User: The target is Mini-ribonuclease 3 from Ruminococcus.

Target sequence: MEPLTQAQARQYSPMALAFLGDSVYEVMVREYLLRQANQPAAKLHDQKVQLVCAAFQAAAAERLLPHLTEDEAGVYKRGRNANNTVPRHTSAQDYHRATGLESLFGYLHLTGAGERLEELFEIVMHTGETPAEE

Starting nanobody: QVQLVESGGGLVQAEGSLRLSCLVSGDVFSRALLGWYRQAPGKQREFVARIYDDDVTEYADSVRGRFTISKDNSKKTLYLQMGSLQPEDTAVYYCRLLDKEAYWGQGTQVTVSS

Modelled complex:
């Protein structure tokens, strides 16, 4: 599909961007895990759950923030500040930061920034609380 | 402005060793994500190794155990020590610095003969 301009992508609500970004992020996590080693599906699933949870995404967002352009930081912050319902047993702060991350990934996907997504994902996969990737 | 200059490439026989260096200008070296990538003729550029600001390293499976990435913050230099080289390692090797943008060097040719 033809990429949207930044202006067009920013017309979507932060929650709509996060809706898309949730899947974009999860596809990237799944491919990352698959490429690391030939593992049974049960182990891939266990590792994936750890990398897509709100706590992990929130930590990754904190590491990403200094590396974001002004445009990207704006998208992240609008998603982080979006009014949403926090799931039971999830830190509100973690959930909001995770939503910001997913909004950013959705935005970058819509604008055709695949290489930028891969660059940011490298930083995402290095948080202090992550499982060993290799 | 950030500039990256690779050196240390050349022709080496199989099972040989080579050390690549990448000199970086600019103040972002110590905080950035640094890495090596390579591109063989007719192939897409592929990841080789990366080193984070906290010195955690990661390697592609094809080079793990044979290559070692390191850096010297005082010299603003990134290194790749390549051992047990095979013809399949033949490629142009690029250093990369990732901060707010990705910066790439011009590449250095590594050729491994049998």
């Amino acid at each position: 599909m033809e990429p949207l301009t930044q202006a067009q992508a920013r017309q979507y609500s932060p929650m709509a961007l996060a809706f898309l970004g949730d899947s974009v992020y999860e596809v990237m996590v799944r491919e990352y895990l698959l490429r690391q080693a030939n593992q049974p599906a049960a182990k891939l699933h266990d590792q994936k759950v750890q990398l897509v949870c709100a706590a992990f995404q929130a930590a990754a967002a904190e590491r990403l923030l200094p590396h974001l352009t002004e445009d990207e930081a704006g998208v992240y912050k609008r998603g982080r500040n979006a009014n949403n319902t926090v799931p039971r047993h999830t830190s509100a702060q973690d959930y909001h930061r995770a939503t910001g991350l997913e909004s950013l990934f959705g935005y970058l996907h819509l604008t055709g920034a695949g290489e930028r997504l891969e660059e940011l994902f490298e930083i995402v996969m290095h948080t202090g609380e992550t499982p060993a990737e290799e | 402005q950030v500039q990256l200059v690779e050196s240390g490439g050349g022709l080496v026989q199989a099972e040989g060793s080579l050390r690549l260096s990448c000199l970086v200008s600019g103040d972002v070296f110590s905080r950035a994500l640094l890495g090596w990538y390579r591109q063989a003729p007719g192939k897409q550029r592929e990841f080789v190794a990366r080193i984070y600001d906290d010195d955690v390293t990661e390697y592609a499976d094809s080079v793990r155990g044979r290559f070692t990435i390191s850096k010297d913050n005082s010299k603003k230099t990134l290194y790749l020590q390549m051992g047990s080289l095979q013809p399949e390692d033949t490629a142009v090797y690029y250093c990369r610095l990732l901060d707010k943008e990705a910066y790439w060097g011009q590449g250095t040719q590594v050729t491994v003969s049998s």

Expert: Every structure and binding outcome discussed here is computed, not measured.

User: Numbering each chain sequentially, take p.Arg31Leu in the nanobody's CDR1, where arginine grazes target His67. Which way does predicted binding move?

Expert: Downward: it deteriorates, and the model cannot place the binder reliably. Such a marginal contact does not explain the loss.

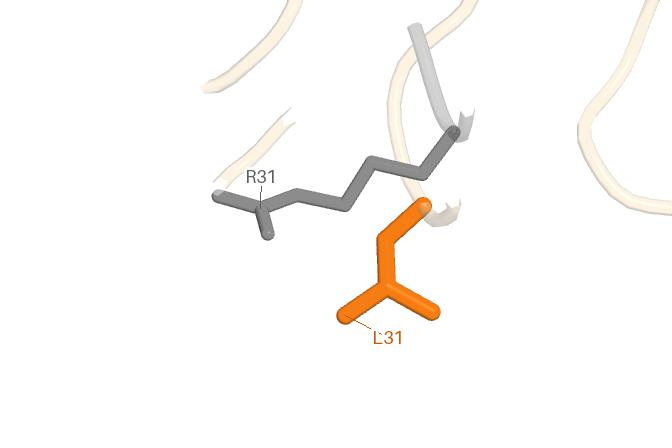
The p.Arg31Leu site has no target residue near enough to draw; close-ups show old side chains gray, new ones orange and target residues blue. Here and below, any dashes link polar atoms that lie close in one sampled model; only those that persist from model to model count as bonds in the text.

User: In CDR3, Arg96 forms a salt bridge with target Glu122, and Leu98 rests against target Glu119 and Ile123. Would p.Arg96His + p.Leu98Arg hold on more firmly?

Expert: No, less firmly in the prediction, with no dependable pose. Losing the charge pair or the leucine's packing could each be responsible.

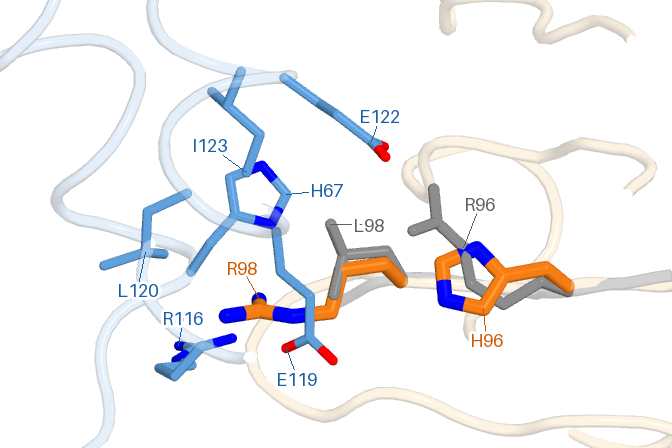
The p.Arg96His + p.Leu98Arg variant is overlaid on the baseline pose, near target Glu119, Glu122 and Ile123.

User: CDR3's Lys100 hydrogen-bonds to the backbone of target Pro66 and Leu68. Is p.Lys100Ser likely to reinforce the interaction?

Expert: No, it likely undermines it, and the binding position becomes uncertain. Serine may be too short to lie along this stretch of the target.

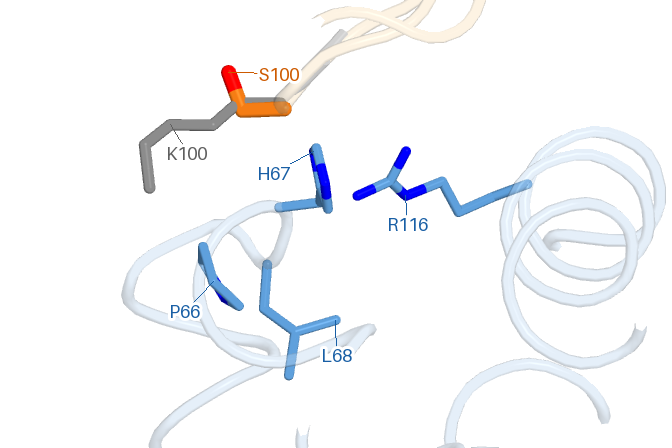
The p.Lys100Ser variant is overlaid on the baseline pose, near target Pro66, His67 and Leu68.

User: What direction does binding take with p.Arg96Lys + p.Lys100Leu, which replaces both that lysine and the arginine paired with target Glu122?

Expert: Downward, by prediction, and no trustworthy pose emerges. Lysine keeps the charge at 96 but lacks arginine's forked tip, while leucine has no polar end. Either could matter.

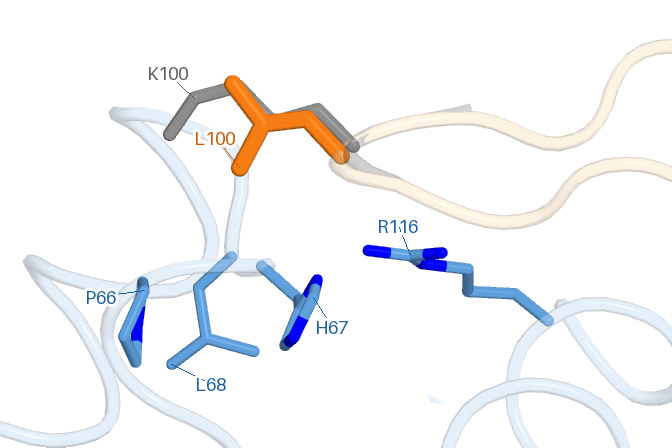
Leu100 of p.Arg96Lys + p.Lys100Leu is overlaid on the baseline pose, near target Pro66, His67 and Leu68.

User: Glu58 in CDR2 only brushes target Met125. Would p.Glu58Asn give a firmer hold?

Expert: Yes, a much firmer one is predicted, and this design becomes the baseline. Asn58 merely skims target Thr127 and Gly128, so contacts do not account for the gain. Removing a negative charge near the target's acidic C-terminal tail may help.

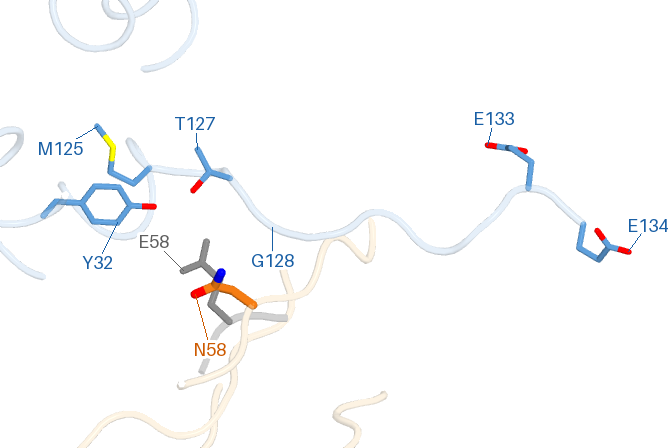
The p.Glu58Asn site is shown with target Met125, Thr127, Gly128, Glu133 and Glu134.

User: Leu98 lies against target Glu119 and Ile123, and its neighbor Asp99 hydrogen-bonds to target His67. Is p.Leu98Val + p.Asp99Pro likely to strengthen binding?

Expert: No, it likely weakens it severely, leaving no credible pose. Valine has less reach and proline restricts the loop's backbone, but their effects cannot be separated.

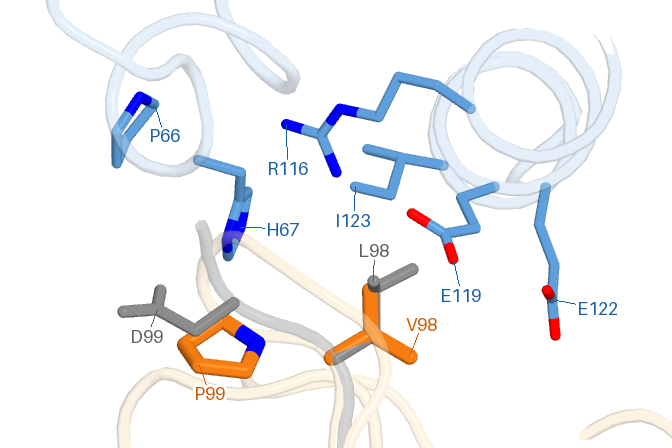
The p.Leu98Val + p.Asp99Pro variant is overlaid on the baseline pose, near target His67, Glu119 and Ile123.

User: Ala102 in CDR3 makes glancing contact with target Glu119. Which way does p.Ala102Thr shift binding?

Expert: There is essentially no predicted change, so the baseline stays. Threonine gains a hydrogen bond to Glu119, while binder Lys100 loses those to target Pro66 and Arg116. The changes may cancel.

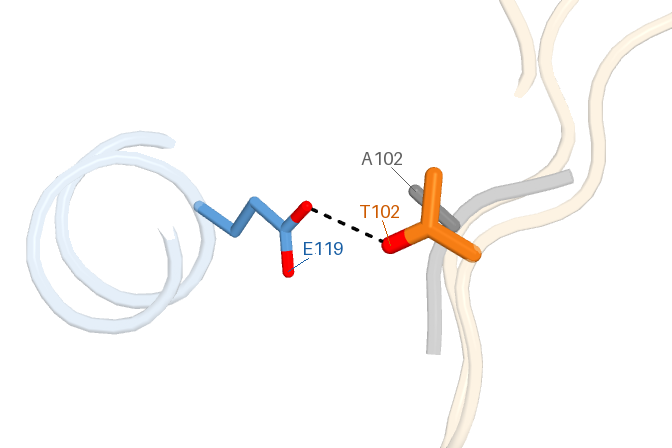
The p.Ala102Thr site is shown with target Glu119.

User: With p.Asp99Phe, replacing the aspartate that hydrogen-bonds to target His67, would the binder hold more firmly?

Expert: Yes, more firmly in the model, and the substitution joins Asn58 in the baseline. Phe99 settles against target Pro66 and His67, whose rings plausibly suit an aromatic partner. The gain comes even though binder Lys100 loses its hydrogen bonds to the backbone of target Pro66 and Leu68.

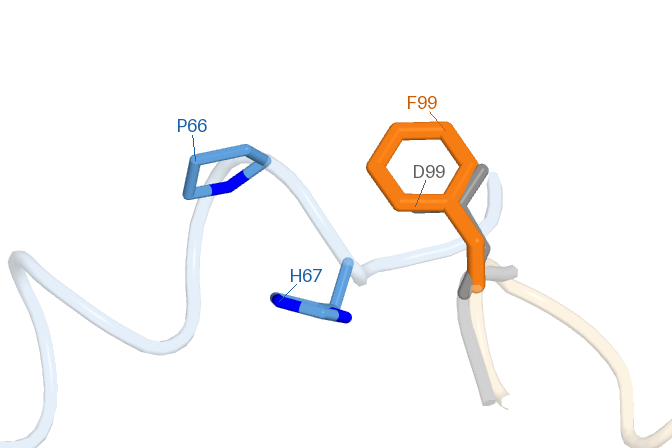
The p.Asp99Phe site is shown with target Pro66 and His67.

User: Arg50 in CDR2 presses against target Glu122 and forms a salt bridge with it. Is p.Arg50Asn likely to reinforce the interaction?

Expert: No, it likely undermines it badly. Asn50 still hydrogen-bonds to Glu122, but the salt bridge and packing disappear. A short, neutral amide seems a poor substitute for a long, positive side chain at this carboxylate.

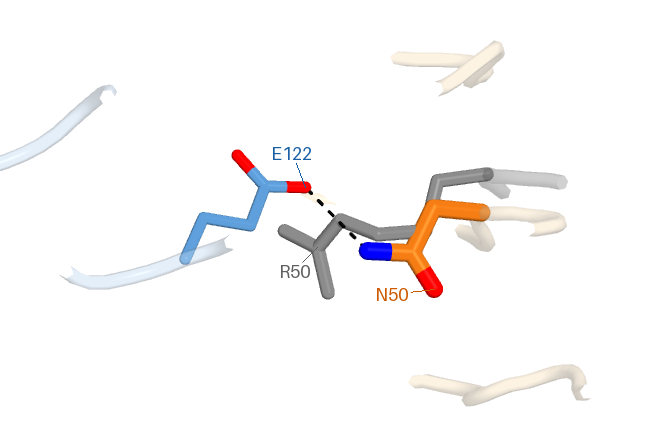
The p.Arg50Asn site is shown with target Glu122.

User: Leu98 now leans on target Glu119. Lys100 lies against target His67, and its backbone hydrogen-bonds to His67's backbone and to target Arg116. Where does p.Leu98Arg + p.Lys100Thr take binding?

Expert: Steeply downward in the prediction, with no reliable placement. Arginine might look complementary to Glu119, but target Arg116 is also nearby and could repel it. The short, branched threonine could equally be responsible.

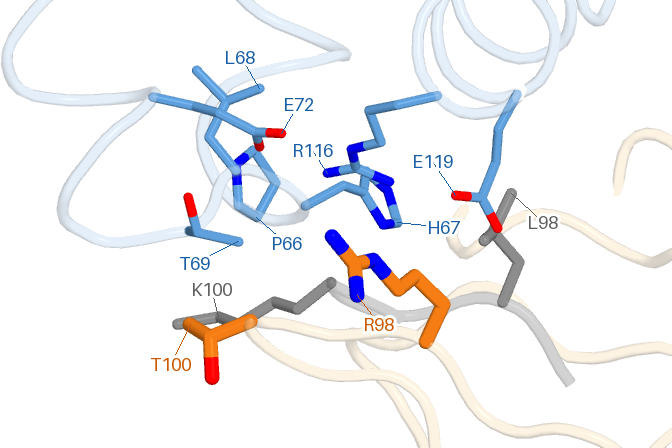
The p.Leu98Arg + p.Lys100Thr sites are shown with target His67, Arg116 and Glu119.

User: Would p.Lys100Gln alone, at that position beside target His67 and Arg116, tighten the hold?

Expert: No, the predicted hold is about as firm as before, and the baseline keeps lysine. Gln100 preserves both backbone hydrogen bonds and the packing on His67. Together with the serine result, this suggests that length matters more here than charge.

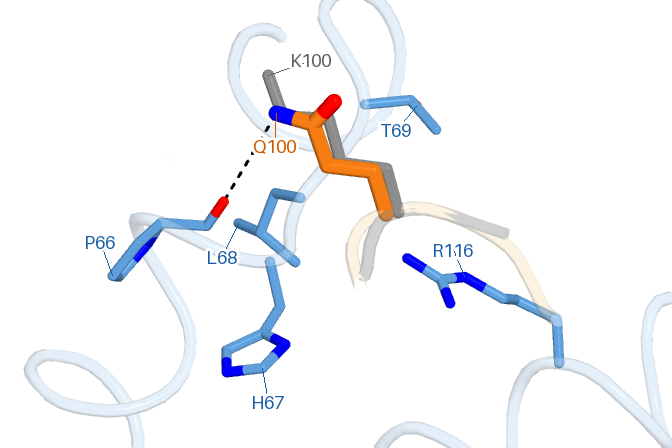
The p.Lys100Gln site is shown with target His67, Leu68 and Arg116.

User: Leu33 in CDR1 sits against target Glu122, and Lys100 against target His67. Is p.Leu33Gly + p.Lys100Ile likely to bolster binding?

Expert: No, a large loss is predicted, and the pose is unresolved. Glycine removes the side chain at 33 altogether, and isoleucine branches close to a backbone that bonds to the target. Neither can be singled out.

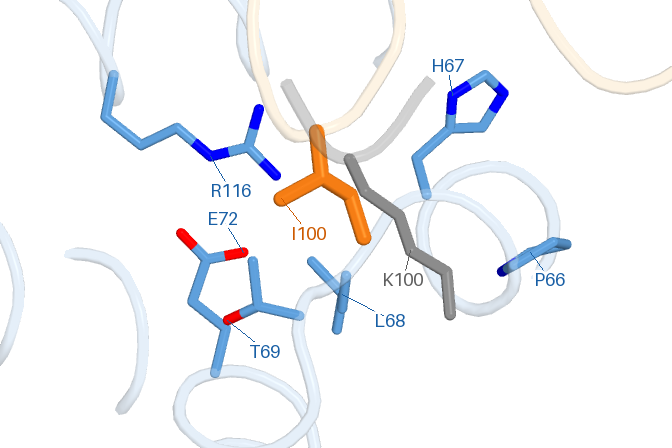
Ile100 of p.Leu33Gly + p.Lys100Ile is overlaid on the baseline pose, near target His67 and Arg116.

User: Asp54 in CDR2 hydrogen-bonds to target His126, while Lys100 engages target His67 and Arg116. What direction does binding take with p.Asp54Glu + p.Lys100Arg?

Expert: Sharply downward, as modelled, without a convincing pose, although both substitutions preserve charge. Glutamate may overshoot His126, or arginine's bulkier tip may fit poorly near Arg116.

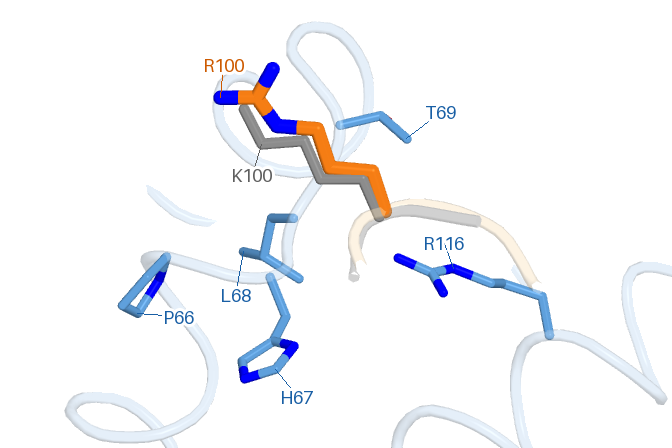
Arg100 of p.Asp54Glu + p.Lys100Arg is overlaid on the baseline pose, near target His67 and Arg116.

User: Would p.Arg96His by itself, replacing the arginine bridged to target Glu122, grip more firmly?

Expert: No, far less firmly by prediction, and the model finds no settled position for the binder. Histidine is shorter and mostly neutral, so it probably cannot sustain the salt bridge. This substitution alone is enough for a large loss.

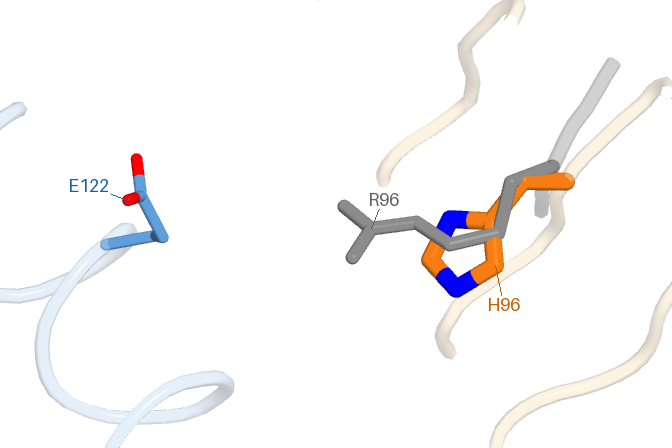
The p.Arg96His variant is overlaid on the baseline pose, near target Glu122.

User: Tyr52 in CDR2 lies against target Glu122 and His126 and hydrogen-bonds to Glu122's backbone. Glu101 in CDR3 has no consistent target contact. Is p.Tyr52Phe + p.Glu101Arg likely to reinforce the interaction?

Expert: Yes, it likely does, and both enter the baseline. Phe52 keeps the contact with His126, and Arg101 just brushes target Arg116. The hydrogen bonds to Glu122 from position 52 and from the binder's framework Tyr37 are lost, so the contacts offer no clear explanation. A more positive binder may suit this acidic surface, but neither substitution is tested alone.

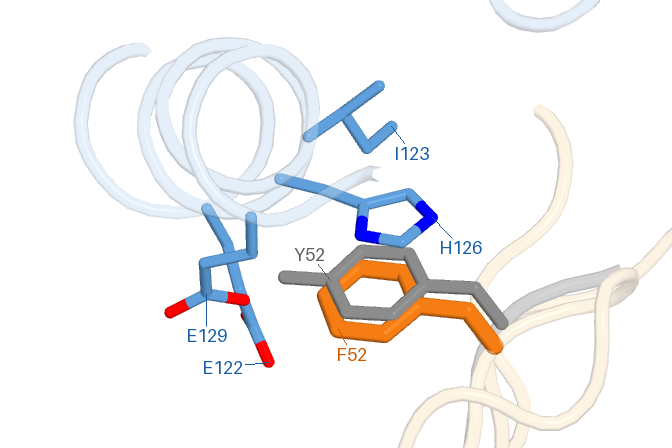
Phe52 of p.Tyr52Phe + p.Glu101Arg is shown with target Glu122, Ile123, His126 and Glu129.

User: Leu33 rests on target Glu122, and CDR2's Val56 on target His126 and Pro131. Which way does p.Leu33Val + p.Val56Gly move binding?

Expert: Upward: predicted binding improves, making this the baseline. Val33 meets target Ile123, a nonpolar match, while Gly56 hardly reaches His126. Binder Phe52 gains packing against target Glu122, and binder Asp54 against His126. Trimming bulk may let these neighbors settle closer, though the credit belongs to the pair.

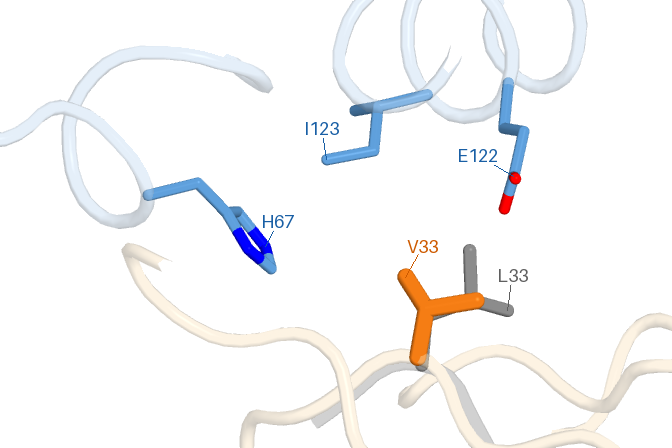
Val33 of p.Leu33Val + p.Val56Gly is shown with target His67, Glu122 and Ile123.

User: Which design is best overall?

Expert: That last one, carrying p.Leu33Val + p.Tyr52Phe + p.Val56Gly + p.Glu58Asn + p.Asp99Phe + p.Glu101Arg. It is predicted to bind far better than the starting nanobody, with a confidently modelled interface.

Final sequence: QVQLVESGGGLVQAEGSLRLSCLVSGDVFSRAVLGWYRQAPGKQREFVARIFDDDGTNYADSVRGRFTISKDNSKKTLYLQMGSLQPEDTAVYYCRLLFKRAYWGQGTQVTVSS

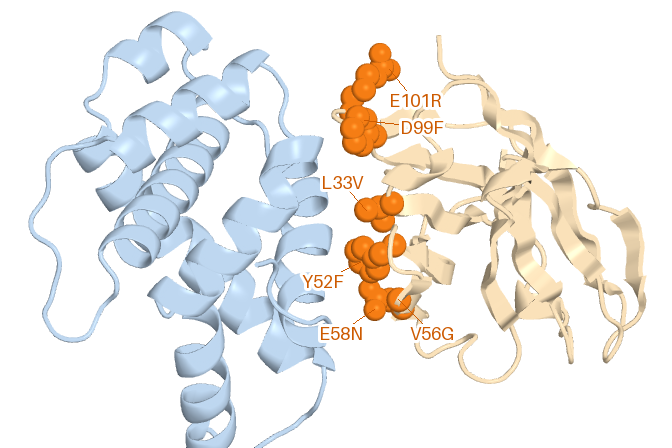
The final complex shows the target in pale blue and the binder in pale orange, with side chains that differ from the start as orange spheres.

User: What does this target want from a binder?

Expert: The predictions favor arginines at binder positions 50 and 96, both paired with target Glu122. Along the same helix, they favor nonpolar packing: Val33 on target Ile123, Leu98 on target Glu119, and Phe52 on target Glu122 and His126. Binder Asp54 hydrogen-bonds to His126 and, like binder Asp53, forms a salt bridge with target Arg63, though neither aspartate is tested alone.

At target Pro66 and His67, they favor an aromatic ring at binder position 99 and a long lysine or glutamine at 100, whose backbone bonds to the target. At the edge, neutral Asn58 is preferred to glutamate, and Gly56 and Arg101 each belong to a favorable pair.

They disfavor short, neutral replacements for Arg50 or Arg96, serine at 100 and leucine at 31. Changes to Leu98 fare poorly too, though always alongside another substitution. An extra hydrogen bond, as from Thr102, need not improve predicted binding when others are lost with it.